# Mutating a minibinder against a DUF2262 protein

The target is a DUF2262 domain-containing protein from Nostocales.

Target sequence: MDLPIIKHEILGKLVYNAELDWYESQIVVDETPISLSFSIENNHEVESILARASDVVRYLKHYAKDAEEYAVRKLLELKNETWLDEDETFLTSEEFKNQIILEGLVFSPDGEVEFYYNDGNIFFGHCIILTMDKDNCFIGAMIAG

Starting binder: MDLEKILKVIKYAIKIFSKRFSKDFLEEDFEEYKDGPIYFSKDGNRLYLYTKDGNPFYIEIID

Predicted complex (target, then binder):
Amino acid sequence: MDLPIIKHEILGKLVYNAELDWYESQIVVDETPISLSFSIENNHEVESILARASDVVRYLKHYAKDAEEYAVRKLLELKNETWLDEDETFLTSEEFKNQIILEGLVFSPDGEVEFYYNDGNIFFGHCIILTMDKDNCFIGAMIAG
Amino acid sequence: MDLEKILKVIKYAIKIFSKRFSKDFLEEDFEEYKDGPIYFSKDGNRLYLYTKDGNPFYIEIID
Repeated sequence: MDLPIIKHEILGKLVYNAELDWYESQIVVDETPISLSFSIENNHEVESILARASDVVRYLKHYAKDAEEYAVRKLLELKNETWLDEDETFLTSEEFKNQIILEGLVFSPDGEVEFYYNDGNIFFGHCIILTMDKDNCFIGAMIAG
Repeated sequence: MDLEKILKVIKYAIKIFSKRFSKDFLEEDFEEYKDGPIYFSKDGNRLYLYTKDGNPFYIEIID
């Protein structure tokens, strides 16, 4: 391994992934593993990125609830108007939230955090990507796959 | 959307897909998208990236 392992009390063991050019770790929330990725471009960014990530992870239930509400606001209508399969009925807000599953968080040097959700097949295996800004406001949604 | 943001999305998707699929499969597809064509929808909210072999990757930006 070309870069050192970073050990963190909250974020776990951060290991450099050379193929993807970032550090990675994993946490477990309610028995579900969540992947963490860290874009650390230089040494003076390390402390701030890890402090940001620690705060987000410490209060993750709160931010995930906000993420789910944001996802409904931005994506439920899109599902029901353009992504329904033949004979599929409209999804409710609660059904939408119950089907998506948080799988990953990506921390950037500018303080942005991307929440990567498994779509629960709502968008036929595309992932749902929600961007939270440095002030903890959700500002963007994408589907990709 | 700029190219850097598109590549970031592809990098993250590879990590997520590697949990669902063989790592070897997804790793090859990621590198092939870097040199392939990119098409935009008329409104600019949909991107279609292709490998040289024609395998698609889709991004939709929600306003």

All structures and effects on binding here are computed estimates, and none has been tested by experiment.

## Round 1: Val9Phe

Q: True or false: compared with the starting binder, Val9Phe changes binding very little.

A: False; predicted binding deteriorates. Val9, in the binder's first helix, rests against the target's Met142. With phenylalanine, no reliable bound arrangement emerges, perhaps because the ring needs too much room. Valine stays.

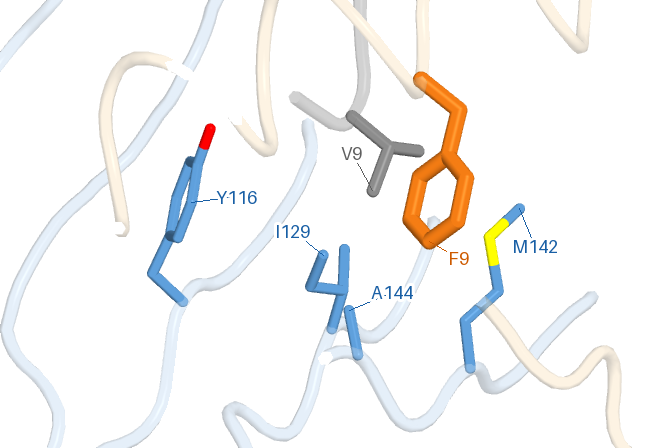
Val9Phe, with the old side chain gray, the new one orange, and the target's Tyr116, Ile129, Met142 and Ala144 blue. Each close-up shows one of several predicted models, with close polar atoms joined by dashes; a bond that most other predictions lack is treated as absent in the text.

## Round 2: Tyr12Val/Glu60Gln

Q: Would Tyr12Val/Glu60Gln hurt how this binder sticks to the target?

A: No, it is predicted to help greatly. In the first helix, Val12 keeps tyrosine's contacts with the target's Trp22, Val106 and Tyr116, giving up Glu114. In the second strand, Gln60 retains the backbone hydrogen bond to the target's Ile143 and adds packing against Ile143 and Leu78.

A compact side chain may suit the first hydrophobic patch, and an uncharged one the second, though their contributions cannot be separated. Both carry forward.

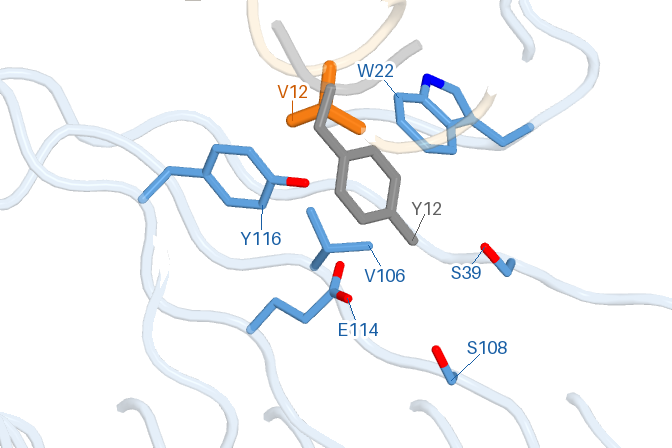
Tyr12Val beside the target's Trp22, Val106, Glu114 and Tyr116.

## Round 3: Phe57Ser

Q: If we swap in Phe57Ser, does the binder hold on any differently?

A: Yes, it is expected to hold far less well than the best design so far. Phe57, in the second strand, covers the target's Ala144 and Gly145, and the serine variant cannot be placed with confidence. Such small target residues probably need a broad ring to cover them.

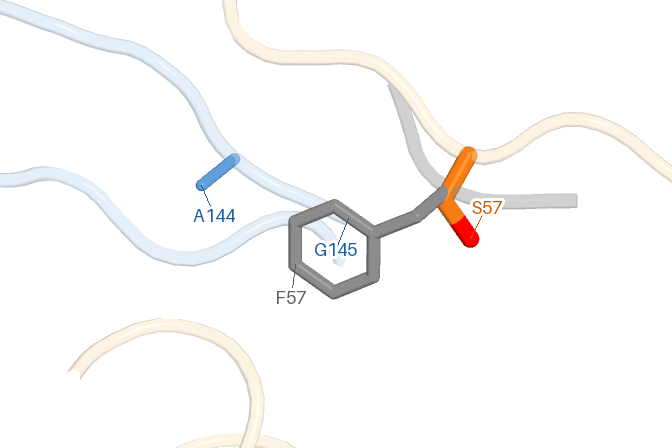
Phe57Ser near the target's Ala144 and Gly145.

## Round 4: Ala13Thr

Q: Predict the consequence of Ala13Thr for target engagement.

A: Probably stronger engagement. Ala13, in the first helix, only grazes the target's Tyr116 and Cys127, whereas threonine settles against Cys127. The slightly larger side chain may fill a gap, outweighing the lost contact between the binder's Phe21 and the target's Gly145. Thr13 joins the best design so far.

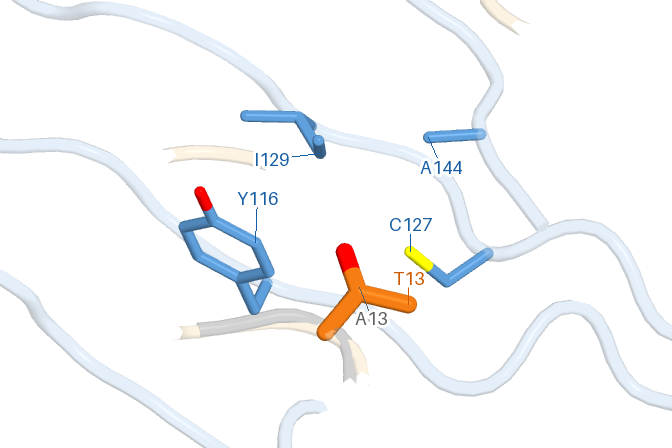
Ala13Thr among the target's Tyr116, Cys127, Ile129 and Ala144.

## Round 5: Leu26Lys/Glu31Asp

Q: Gain, loss or no change from Leu26Lys/Glu31Asp?

A: A predicted loss, so both are dropped. Neither loop position 26 nor position 31 in the second helix touches the target consistently, before or after. Contacts elsewhere are both made and broken, leaving no clear explanation.

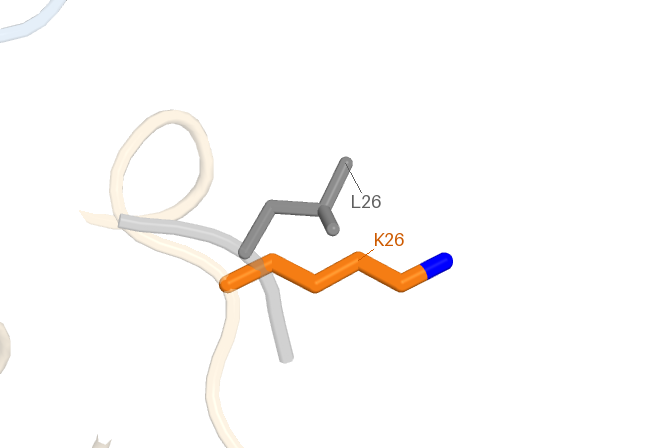
Leu26Lys, with no target residue close enough to draw.

## Round 6: Met1Val/Val12Leu

Q: Is binding enhanced by Met1Val/Val12Leu?

A: No, it is greatly diminished in the model. Met1, at the binder's tip, reaches the target's Met142, but the shorter valine does not. Leu12 keeps the target's Val106 and Tyr116 while losing Trp22. Either loss of hydrophobic contact could be responsible, and neither mutation is kept.

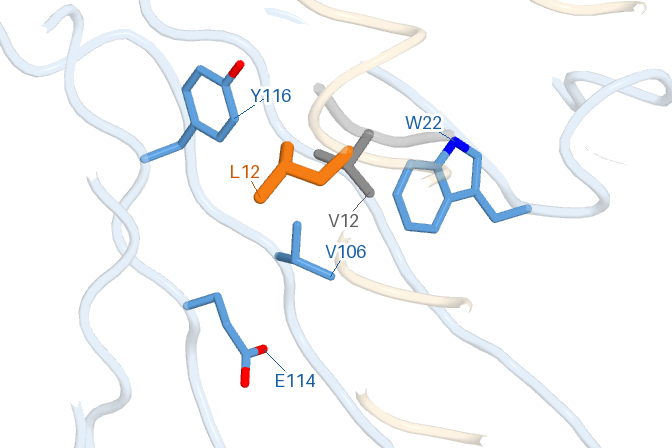
Val12Leu beside the target's Trp22, Val106, Glu114 and Tyr116.

## Round 7: Ile59Tyr/Gln60Leu

Q: True or false: compared with the best design so far, Ile59Tyr/Gln60Leu changes binding very little.

A: False; predicted binding deteriorates sharply, and no dependable complex emerges. Ile59 only brushes the target's Met142, Ile143 and Ala144, while Gln60 pairs with the backbone of Ile143. Changing these neighbors may disturb the strand pairing, though we cannot say which matters more.

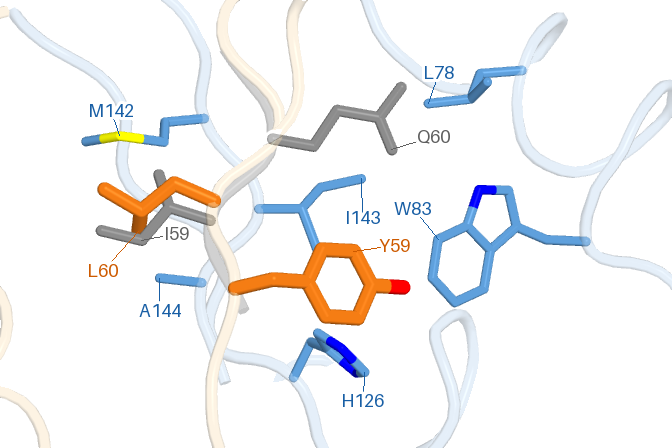
Ile59Tyr/Gln60Leu near the target's Leu78, Trp83, Met142, Ile143 and Ala144.

## Round 8: Phe17Ile/Glu28Lys

Q: Would Phe17Ile/Glu28Lys hurt how this binder sticks?

A: Yes, it is predicted to hurt badly. Phe17, in the first helix, spans the target's Glu103, Tyr116, Tyr117, Asn118 and Cys127; isoleucine meets only Cys127 and Ala144. In the second helix, Lys28 removes a like-charge pairing with the target's Glu19 but forms no lasting contact. The whole binder shifts, possibly for want of the ring's support. Both are discarded.

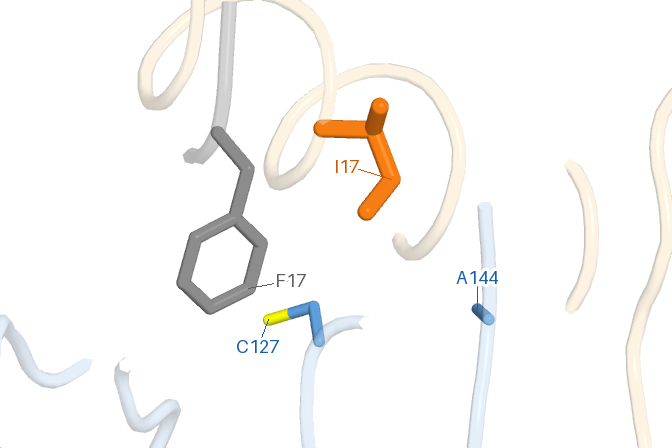
Phe17Ile near the target's Cys127 and Ala144, with the old binder laid onto the new pose.

## Round 9: Ile16Phe/Glu27Lys

Q: If we swap in Ile16Phe/Glu27Lys, does the binder hold on any differently?

A: Yes, its predicted hold weakens. In the first helix, Phe16 adds the target's Ser35 and Gly104 to isoleucine's contacts with Glu103 and Tyr116. In the second, Glu27 hydrogen-bonds to the target's Asn17 and leans on Leu20, whereas lysine merely skims Glu19. Those losses may outweigh the ring's extra reach, and the pair is set aside.

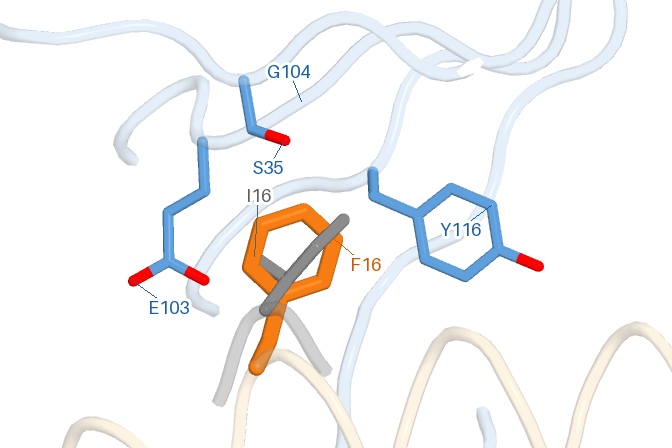
Ile16Phe beside the target's Ser35, Glu103, Gly104 and Tyr116.

## Round 10: Glu27Met/Phe57Tyr

Q: Predict the consequence of Glu27Met/Phe57Tyr for target engagement.

A: Probably weaker engagement than the best design so far. Met27 still touches the target's Leu20 but loses the hydrogen bond to Asn17. Tyr57 covers the target's Ala144 and Gly145 as phenylalanine does. The missing bond or the added hydroxyl could carry a cost, but neither is tested alone.

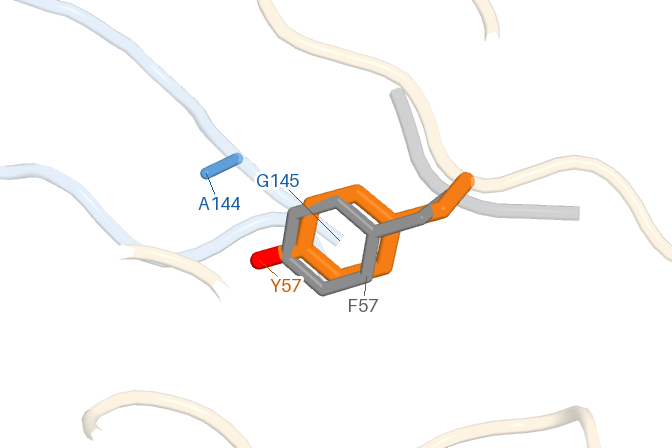
Phe57Tyr over the target's Ala144 and Gly145.

## Round 11: Phe17Leu/Gln60Ser

Q: Gain, loss or no change from Phe17Leu/Gln60Ser?

A: A computed loss. Of the ring's target partners, Leu17 retains only Cys127. Ser60 preserves the backbone bond to the target's Ile143 but no longer nestles against Ile143 or Leu78. Both smaller side chains probably bury less surface, and neither carries forward.

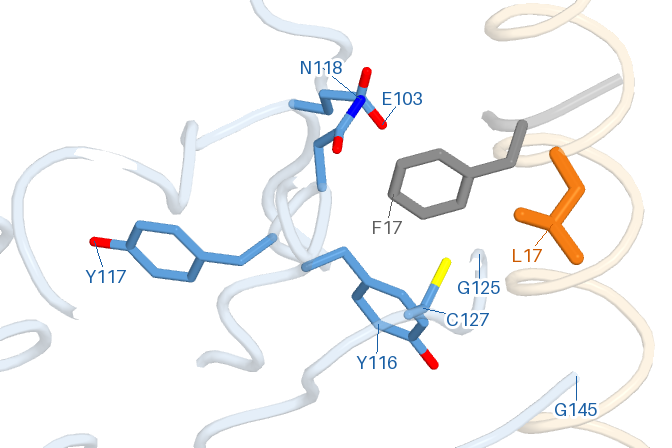
Phe17Leu among the target's Glu103, Tyr116, Tyr117, Asn118 and Cys127.

## Round 12: Arg20Ile/Ile62Phe

Q: Is binding enhanced by Arg20Ile/Ile62Phe?

A: No, predicted binding is much diminished. Arg20, in the first helix, forms a salt bridge with the target's Asp119 and hydrogen bonds to Asn118 and the Gly125 backbone. Isoleucine's side chain can make none of these and lies against Tyr116 and Cys127 instead.

In the second strand, Phe62 keeps the target's Leu75 and Ala141 but trades Lys74 for Leu78. The binder shifts, plausibly from losing its polar anchor or accommodating the ring. Both mutations are dropped.

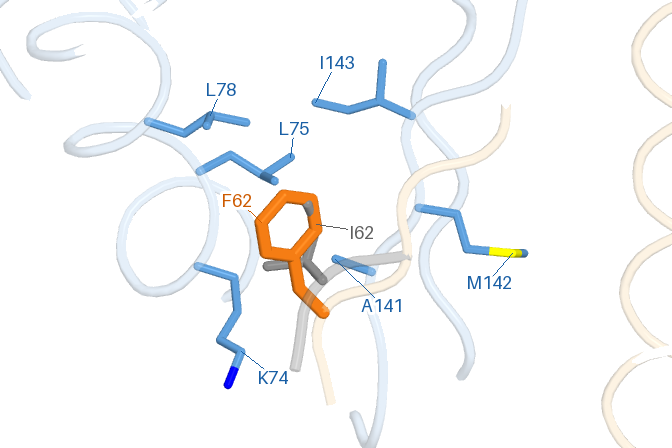
Ile62Phe beside the target's Lys74, Leu75, Leu78 and Ala141.

## Round 13: Lys15Asp/Phe57Tyr

Q: True or false: compared with the best design so far, Lys15Asp/Phe57Tyr changes binding very little.

A: False; modeled binding deteriorates. Lys15, in the first helix, forms a salt bridge with the target's Glu24, and aspartate puts a like charge there instead. Repulsion is a reasonable suspect. Tyr57 again keeps the target's Ala144 and Gly145, but it now appears in two unfavorable pairs and cannot be cleared.

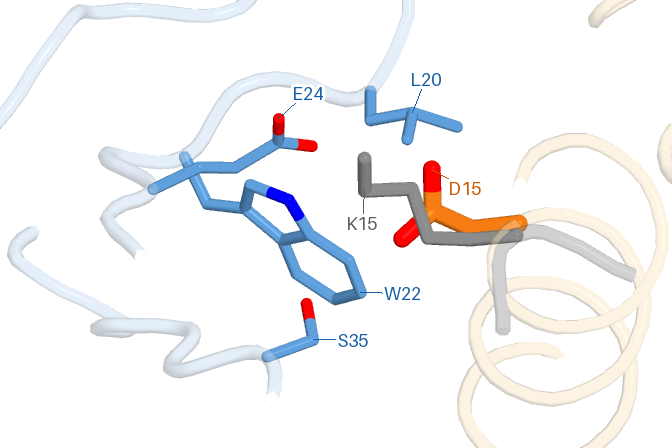
Lys15Asp near the target's Leu20, Trp22, Glu24 and Ser35.

## Round 14: Phe17Leu

Q: Would Phe17Leu by itself hurt how this binder sticks?

A: Yes, it is predicted to hurt. Leucine again touches only the target's Cys127. This mutation alone is enough to cause a decline, suggesting that the site prefers the broad ring to a smaller hydrophobic group. Phe17 stays.

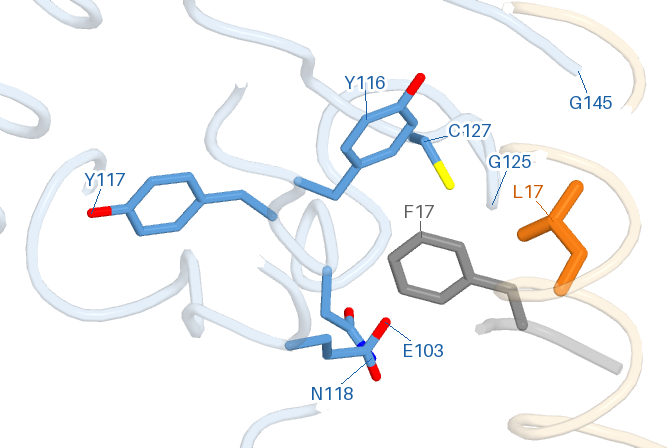
Phe17Leu with the target's Glu103, Tyr116, Cys127 and Gly145.

## Round 15: Phe17Tyr/Ile62Asp

Q: If we swap in Phe17Tyr/Ile62Asp, does the binder hold on any differently?

A: Yes, its predicted hold is far weaker than that of the best design so far, and its placement becomes uncertain. Tyr17 adds a hydroxyl to a closely surrounded ring. Asp62 brings charge to where isoleucine meets the target's Leu75, Ala141 and Lys74. Burying either polar group could be costly.

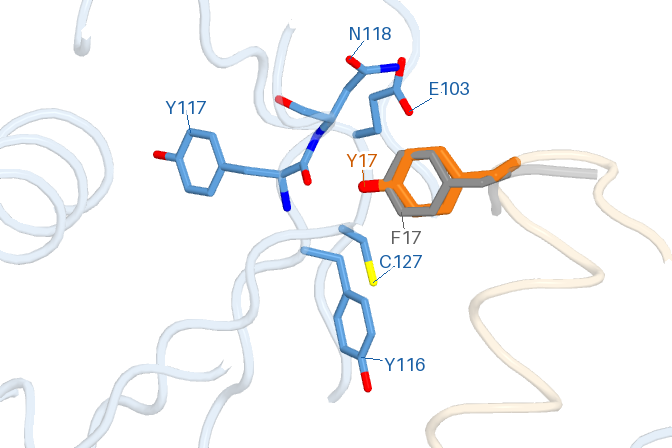
Phe17Tyr among the target's Glu103, Tyr116, Tyr117, Asn118 and Cys127.

## Round 16: Lys15Phe/Glu27Arg

Q: Predict the consequence of Lys15Phe/Glu27Arg for target engagement.

A: Probably stronger engagement, and both are kept. Phe15 gives up the salt bridge but adds the target's Trp22 and Ser35 to its contacts with Leu20 and Glu24. The binder's Lys19 now pairs with that glutamate. Arg27 leaves the target's Asn17 and Leu20 to lie against Glu19 and hydrogen-bond to its backbone.

Aromatic packing and the new bond may both help. Meanwhile, the binder's Phe17 gains the target's Gly145 and loses Glu103, Tyr116 and Tyr117, so those particular contacts appear dispensable.

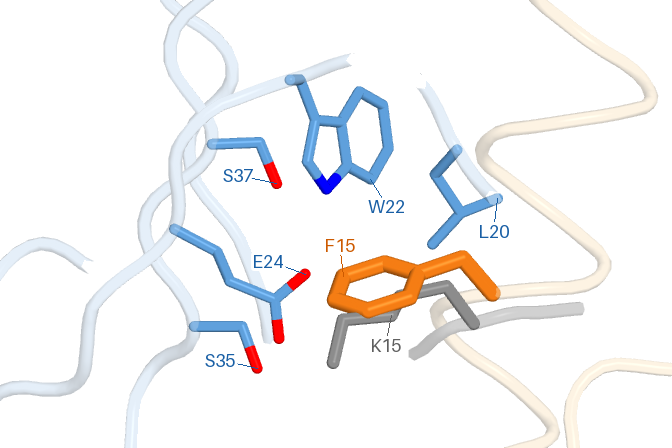
Lys15Phe beside the target's Leu20, Trp22, Glu24 and Ser35.

## What the target wants from a binder

The best design overall carries Tyr12Val/Ala13Thr/Lys15Phe/Glu27Arg/Glu60Gln. It has a confidently modeled interface and is predicted to bind far better than the starting binder.

Final binder: MDLEKILKVIKVTIFIFSKRFSKDFLREDFEEYKDGPIYFSKDGNRLYLYTKDGNPFYIQIID

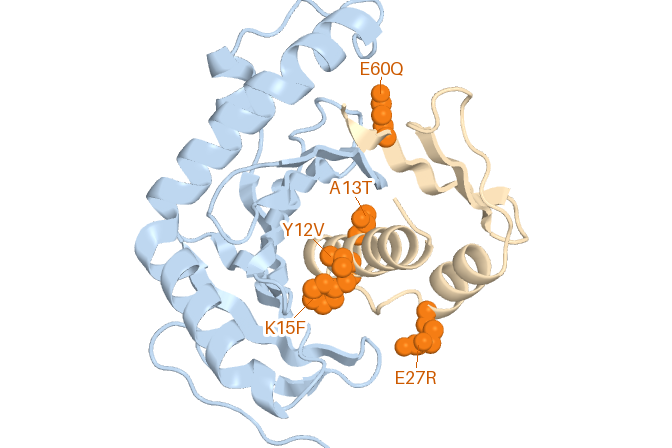
The final complex, with the target pale blue, the binder pale orange, and side chains that differ from the start as orange spheres.

Along the binder's first helix, the predictions favor compact side chains at Val9, Val12 and Thr13, facing the target's Met142, Trp22 and Cys127, respectively. They favor rings at Phe15, against the target's Trp22, and Phe17, against Cys127 and Gly145. Around these, the binder's Lys19 and Arg20 pair with the target's Glu24 and Glu103, and Arg27 reaches the backbone of Glu19.

The binder's second strand holds the other side, with Tyr58, Gln60 and Ile62 bonding to the backbone of the target's Gly145, Ile143 and Ala141. Here the predictions favor phenylalanine at 57, a long neutral side chain at 60 and a hydrophobic one at 62.

They most clearly disfavor a bulky ring at binder position 9, serine at 57 and leucine at 17. Negative charge at 15 or 62 and loss of Arg20 also look unfavorable, though that evidence, like the support for Val12, Phe15, Arg27 and Gln60, comes only from paired mutations.